The site on this bacterial DSBA-like thioredoxin domain-containing protein poses a problem of mixed chemistry. Arginines and aspartates lie among leucines, prolines and a tyrosine, so a binder must accommodate both signs of charge while covering nonpolar surface. Nothing here was measured: all structures and binding effects are computational predictions.

Target sequence: MLRVVVYGDFNCPYSCLASSRVDVLLNAGSAQVEWRAVEHDLTIPATGQAVSGDLEVTLDREITEIRSLLRPGERFPIRRPPLRPNTRSAILAFAAAAPEHSDELRRALFAALWFDGRDTGARTVLDELGAPVTDHDPAGVAGAWRDAWLGLERVLVPMLVLPDGYVSRGLGALARLADLADLAPPSRDPA

Starting binder, a 64-residue minibinder: MLTPKDEAIIRELVEEEASGIGFNAKSFDKMAKHLYPDLKVRNPGSTISDEEFYAFLSQIYREQ

The two are predicted to dock like this:
């Protein structure tokens, strides 16, 4: 059985597409995926960043690019959220989640922001998603994920680590996840 | 045989893997190992050999 590691951040729309493709791969039953959440932008205030001005333009460009990366028949109806969250608390909660609940929580955290526009940096939102911090892992797991991520060359999100140690990054990680999930190849000559 | 369609697809695959941060020469062989099957998926009619693929990929690397 294929075993891969994916690094992503809940406020990254490319990581959100990676998460959607991971779910297709898991539902096919042909692979095991370890999702490791990392905080890729440490400059975001604890209260998040309102989406306006340059950030609005940047997110619109990123969402437009993501739509062009969709494979034939792939649906991914994300919307620009009103706020770019600080993801530290969400990552700690995800790292503390019981293994049998981690895939469900990953989906919920991404959907809360990218489909519902909710501030996943807010404790009340995290509580509603069932993302409580536990004493079993007071950030030790999230720290280990970050250390491993930073130990890879040329880090960004998303990143995909294959069993032979090869690392696909960003758009390459997204393309490889699509191929592993057996999505249709990109259209080159539209019918 | 390396066709213009193969060349275009190989360059797309390389650009995706580079993700704006460029080639890593130390991972070239692993990258080539993964990209050759990817080419066959995207161009099932391709008759490019693995030797021709590696030569062209090496050419792209030297252009960097």
């Amino acid at each position: 059985m294929l075993r891969v590691v994916v690094y992503g951040d809940f406020n990254c729309p490319y990581s959100c597409l990676a998460s959607s493709r991971v779910d297709v791969l898991l539902n096919a039953g042909s692979a095991q995926v370890e999702w490791r959440a990392v905080e890729h932008d440490l400059t975001i205030p604890a209260t998040g960043q309102a989406v306006s001005g340059d950030l609005e333009v940047t997110l619109d460009r990123e969402i437009t690019e993501i739509r062009s990366l969709l494979r034939p028949g792939e649906r991914f109806p994300i919307r620009r959220p009103p706020l770019r969250p600080n993801t530290r608390s969400a990552i700690l909660a995800f790292a503390a989640a019981a293994p049998e609940h981690s895939d469900e929580l990953r989906r919920a955290l991404f959907a809360a922001l990218w489909f519902d526009g909710r501030d996943t940096g807010a404790r009340t939102v995290l509580d509603e998603l069932g993302a409580p911090v536990t004493d079993h892992d007071p950030a030790g797991v999230a720290g280990a994920w970050r250390d491993a991520w930073l130990g890879l060359e040329r880090v960004l999100v998303p990143m995909l680590v294959l069993p032979d140690g090869y690392v696909s990054r960003g758009l390459g990680a997204l393309a490889r996840l699509a191929d592993l999930a057996d999505l249709a190849p990109p259209s080159r000559d539209p019918a | 045989m390396l066709t213009p369609k193969d060349e275009a697809i190989i360059r797309e695959l390389v650009e995706e893997e580079a993700s704006g941060i460029g080639f890593n020469a130390k991972s070239f062989d692993k990258m080539a190992k993964h990209l050759y099957p990817d080419l066959k998926v995207r161009n099932p009619g391709s008759t490019i050999s693995d030797e021709e693929f590696y030569a062209f990929l090496s050419q792209i690397y030297r252009e960097q």

Every mutation is in the binder, and each mutant is compared with the baseline, the best design up to that point. The first baseline is the starting binder, which has no reliably modelled position on the target.

## Mutant 1

E16->K is predicted to be harmful. It reverses a charge in the first helix, but neither version docks convincingly, so no contact explains the difference. The baseline keeps E16.

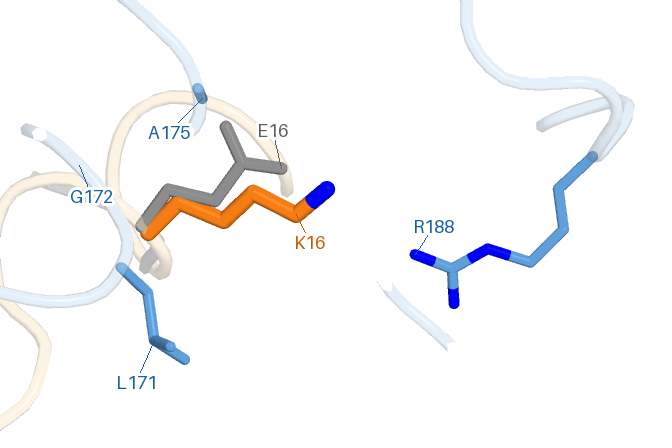
E16->K near target L171, G172, A175 and R188, with the old side chain gray, the new one orange and target residues blue. Here and below, any dashes link polar atoms that lie close in one sampled model; the text counts only contacts that most of the models share.

## Mutant 2

I9->V + E12->K + E17->Q + M31->F is inferior by the score and is dropped. The first helix loses two acids and gains a lysine, and the second gains an aromatic ring. Added positive charge may suit an arginine-rich site poorly, but the binding geometry remains unresolved.

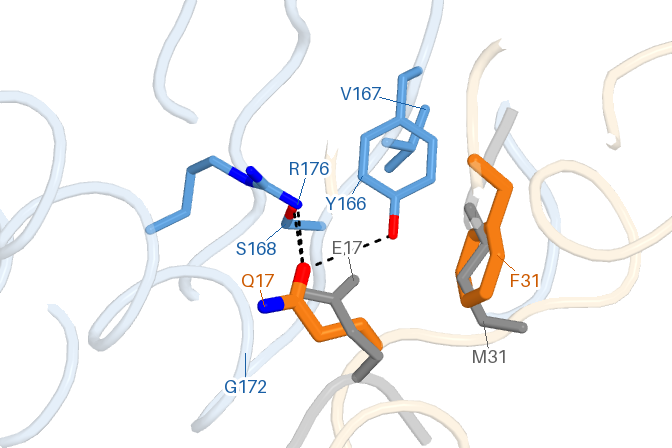
E17->Q and M31->F, with target Y166, S168 and R176.

## Mutant 3

With I9->M + E12->R + E17->Y + K30->R, predicted affinity falls. The same two first-helix acids are replaced, now by bulkier residues, while position 30 stays basic. There is still no dependable interface to interpret, and the baseline stands.

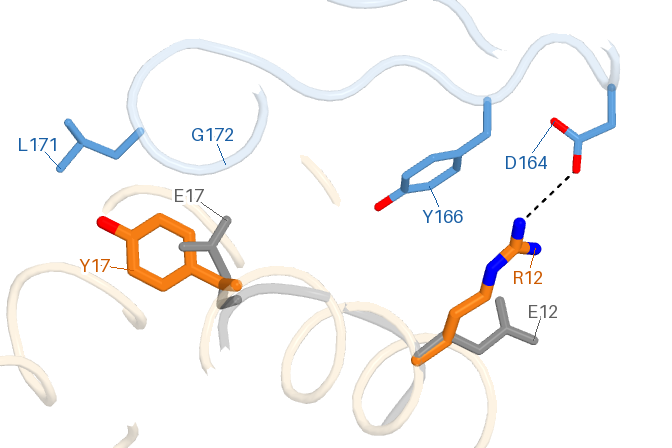
E17->Y and E12->R, with target D164, Y166, L171 and G172 and the old binder overlaid on the new pose.

## Mutant 4

M31->I is predicted to be harmless, scoring about level with the baseline. A branched hydrophobic side chain replaces a flexible one in the second helix without settling the binder on the target. M31 stays.

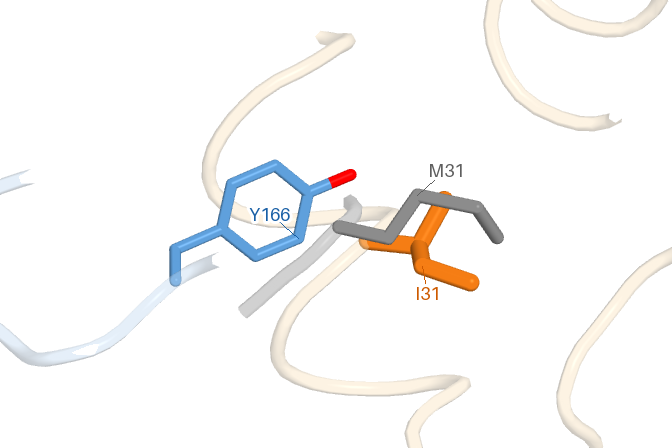
M31->I beside target Y166.

## Mutant 5

I9->Q + H34->Q lowers predicted affinity and is not kept. Amides replace a hydrophobic residue in the first helix and an imidazole in the second. Placement is uncertain before and after, leaving the cause open.

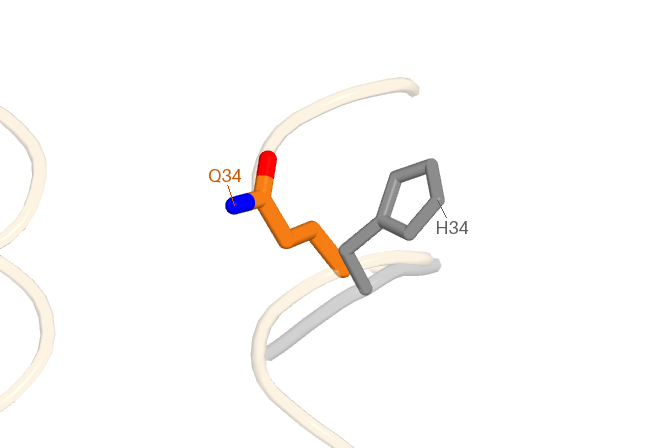
H34->Q, with the old binder overlaid on the new pose and no target residue near enough to draw.

## Mutant 6

L13->F + I21->G is far superior by the score and becomes the baseline. The binder now takes a defined position. F13, in the first helix, rests against target R176, and G21, in the following loop, grazes target R154. An aromatic face suits arginine's flat guanidinium group, and glycine may let the loop turn closer to the target. Either mutation, or both, could be responsible.

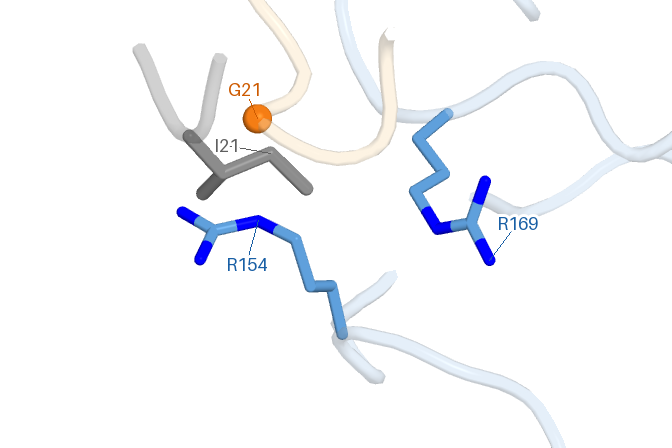
I21->G, with target R154 and R169.

## Mutant 7

Predicted affinity falls sharply with K5->L + F13->L + E17->P + S27->F, and the defined pose disappears. In the baseline, E17 hydrogen-bonds to target Y166 and S168 and forms a salt bridge with target R176, which F13 also touches. Loop residue S27 lies against target Y166, while K5 only brushes target P190. Proline cannot reproduce E17's bonds and tends to break helices, making it a plausible but unisolated cause. All four are discarded.

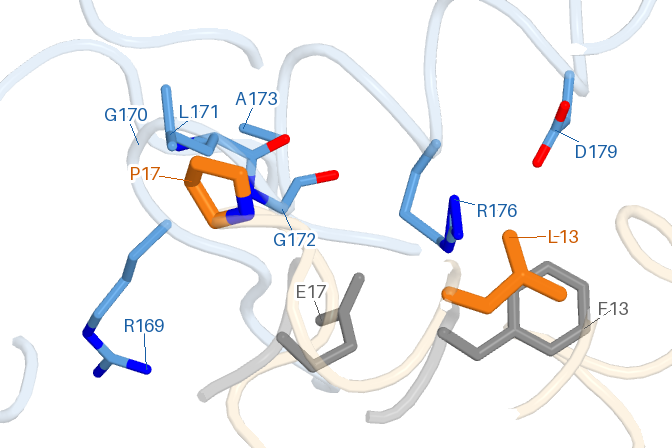
E17->P and F13->L overlaid on the earlier design's pose, with target R169 to A173, R176 and D179.

## Mutant 8

E16->F + E17->N is predicted to be very harmful and is rejected. Baseline E16 lies against target A175, makes a backbone-to-backbone hydrogen bond with target G172, and joins E17 in pairing with target R176. The mutant removes both carboxylates and no longer docks reliably. This suggests that R176 favors acidic partners here, despite E16's proximity to the like-charged target D179.

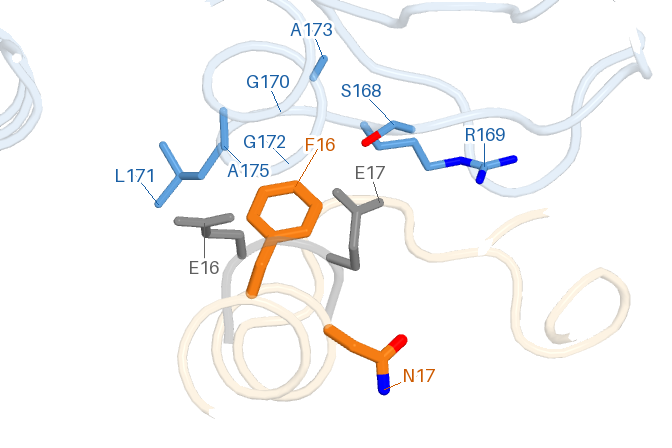
E16->F and E17->N overlaid on the earlier design's pose, with target S168 to A173 and A175.

## Mutant 9

E12->Q + M31->Y + H34->L + L35->F is far inferior by the score, so the baseline holds. Position 12 gives up its salt bridge with target R188. In the second helix, Y31 still meets target Y166, and F35 touches it as well as target R176. H34 had contacted target L162, D164 and Y166, hydrogen-bonding to D164, whereas L34 reaches only L162.

Elsewhere, F13 loses its packing against target R176, and R42 its packing against target D179. The lost histidine bond and a shift forced by larger rings are both plausible explanations, which this mutant cannot separate.

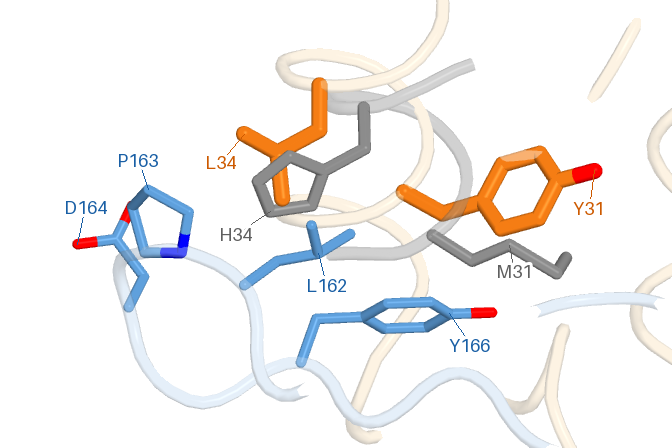
H34->L and M31->Y, with target L162, P163, D164 and Y166.

## Mutant 10

E12->K + F13->L brings a large fall in predicted affinity and is set aside. Lysine puts a positive charge where glutamate paired with target R188, and leucine removes the ring beside target R176. Repulsion, poorer packing or both could explain why the binder loses its placement.

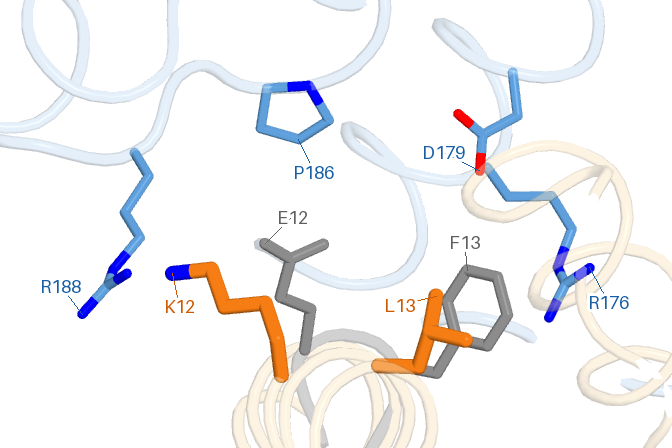
E12->K and F13->L, with target R176, D179, P186 and R188.

## Mutant 11

For G20->A + S27->Q + H34->M + R42->L, the predicted harm is large, and none is retained. The baseline's G20 ends the first helix, lightly touching target R154 and R169, and S27 meets target Y166. H34 bonds to target D164. R42, in the second helix, forms a salt bridge with target D179 and lies against target P185 and P186. Methionine and leucine cannot supply those polar links, which may help explain why no stable pose emerges.

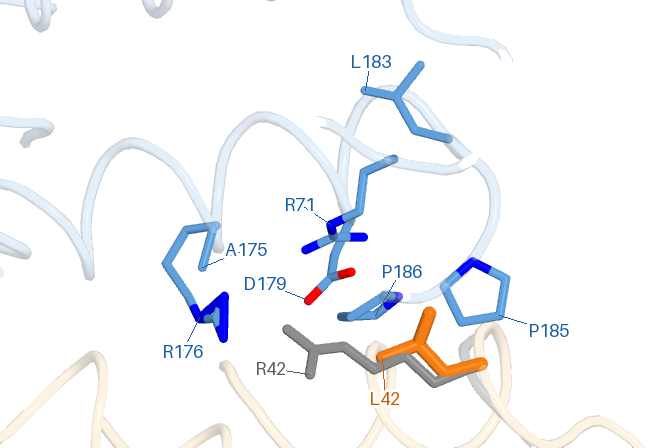
R42->L overlaid on the earlier design's pose, with target R71, R176, D179, P185 and P186.

## Mutant 12

E12->L + R42->A scores far below the baseline, which is unchanged. The salt bridges to target R188 and D179 are both removed, and docking becomes unreliable. Alanine is also too short to cover the target prolines. R42 sits near the like-charged target R71 and R176, yet both mutants that replace it fare badly, hinting that its contacts outweigh the repulsion.

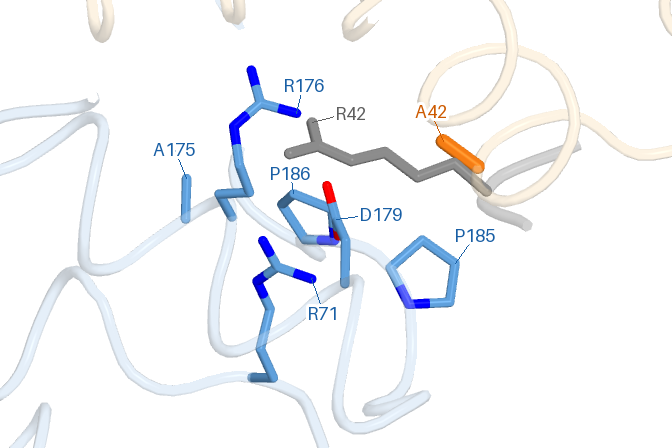
R42->A, with target R71, R176, D179, P185 and P186.

## Mutant 13

With E12->Q, predicted affinity rises, giving a new baseline. The salt bridge to target R188 gives way to a faint contact with target P186, and binder S19 loses its contact with target L171. These changes do not explain the gain. They do show that the salt bridge is dispensable in the model, and they point to the second-helix mutations as the likely trouble in mutant 9.

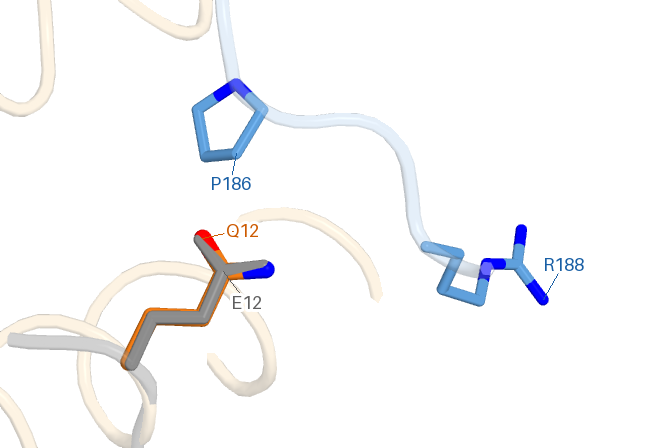
E12->Q, with target P186 and R188.

## Mutant 14

G22->D is inferior by the score and is not adopted. The loop glycine skimmed target Y166, while the aspartate only grazes target R154 and forms no salt bridge. Binder S19 regains its contact with target L171. The acid may be paying the cost of restricting the loop without finding a firm partner.

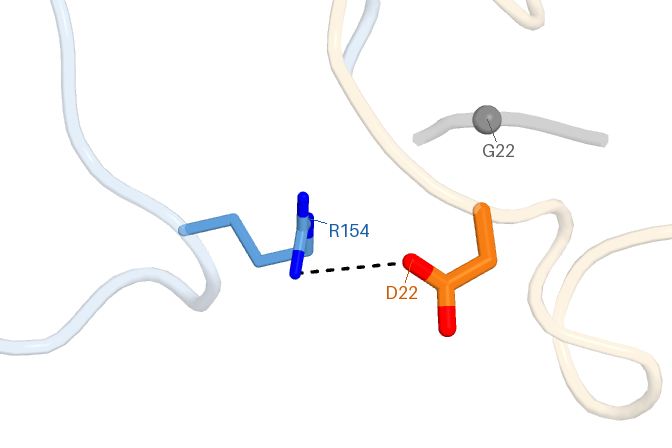
G22->D near target R154, with the old binder overlaid on the new pose.

## Mutant 15

E15->L + G22->D + S27->N + D38->S is predicted to be helpful and becomes the baseline. D22 now forms salt bridges with target R154 and R169 and hydrogen-bonds to R169's backbone. N27 keeps the loop against target Y166. In the second helix, D38 had paired with target R176 but sat close to target D179. S38 trades that bridge and the likely repulsion for a hydrogen bond to D179.

Position 15, in the first helix, has no lasting target contact either way, and F13 no longer packs against target R176. Since G22->D alone scores worse, its partners probably either help position it or supply the gain themselves.

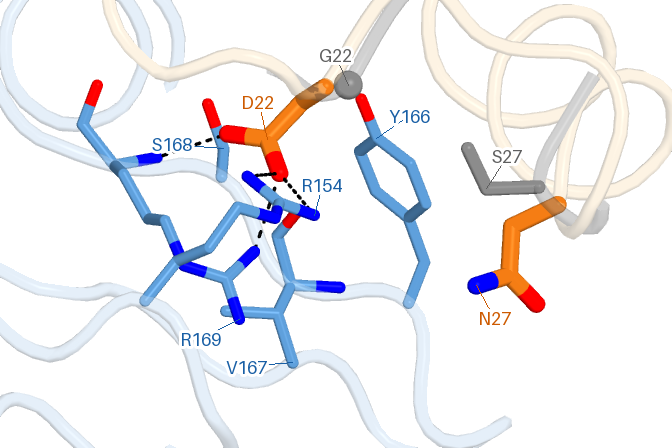
G22->D and S27->N, with target R154, Y166, S168 and R169.

## What the target favors

Mutant 15 is the best design overall, far superior to the start by the score and with a confidently modelled interface. It carries E12->Q + L13->F + E15->L + I21->G + G22->D + S27->N + D38->S.

Final sequence: MLTPKDEAIIRQFVLEEASGGDFNAKNFDKMAKHLYPSLKVRNPGSTISDEEFYAFLSQIYREQ

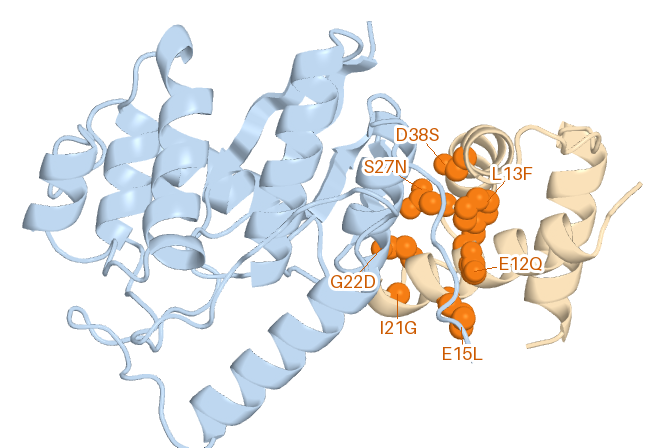
The whole final complex, with the target pale blue, the binder pale orange and side chains that differ from the start as orange spheres.

The predictions favor acids at binder positions 16 and 17, both paired with target R176, with E17 also bonding to target Y166 and S168. They favor glycines at 20 and 21, whose backbones hydrogen-bond to target R154. An aspartate at 22 can bridge target R154 and R169, but scores well only alongside other mutations.

Target Y166 is covered by binder N27, K30, M31 and H34, with K30 and H34 also hydrogen-bonding to target D164. Binder L35 packs against target R176. Target D179 is served by a small neutral hydrogen-bond donor at 38 and an arginine at 42, which also covers target P185 and P186.

The predictions argue against removing the acids at 16 and 17, making 34 or 42 nonpolar, and loading the second helix with aromatics, although this evidence comes mostly from combined mutations. F13 is worth keeping, since both mutants that revert it fare badly, even though its direct contact does not persist. A salt bridge is no guarantee of a better score: at position 12, neutral glutamine is favored over the glutamate that makes one.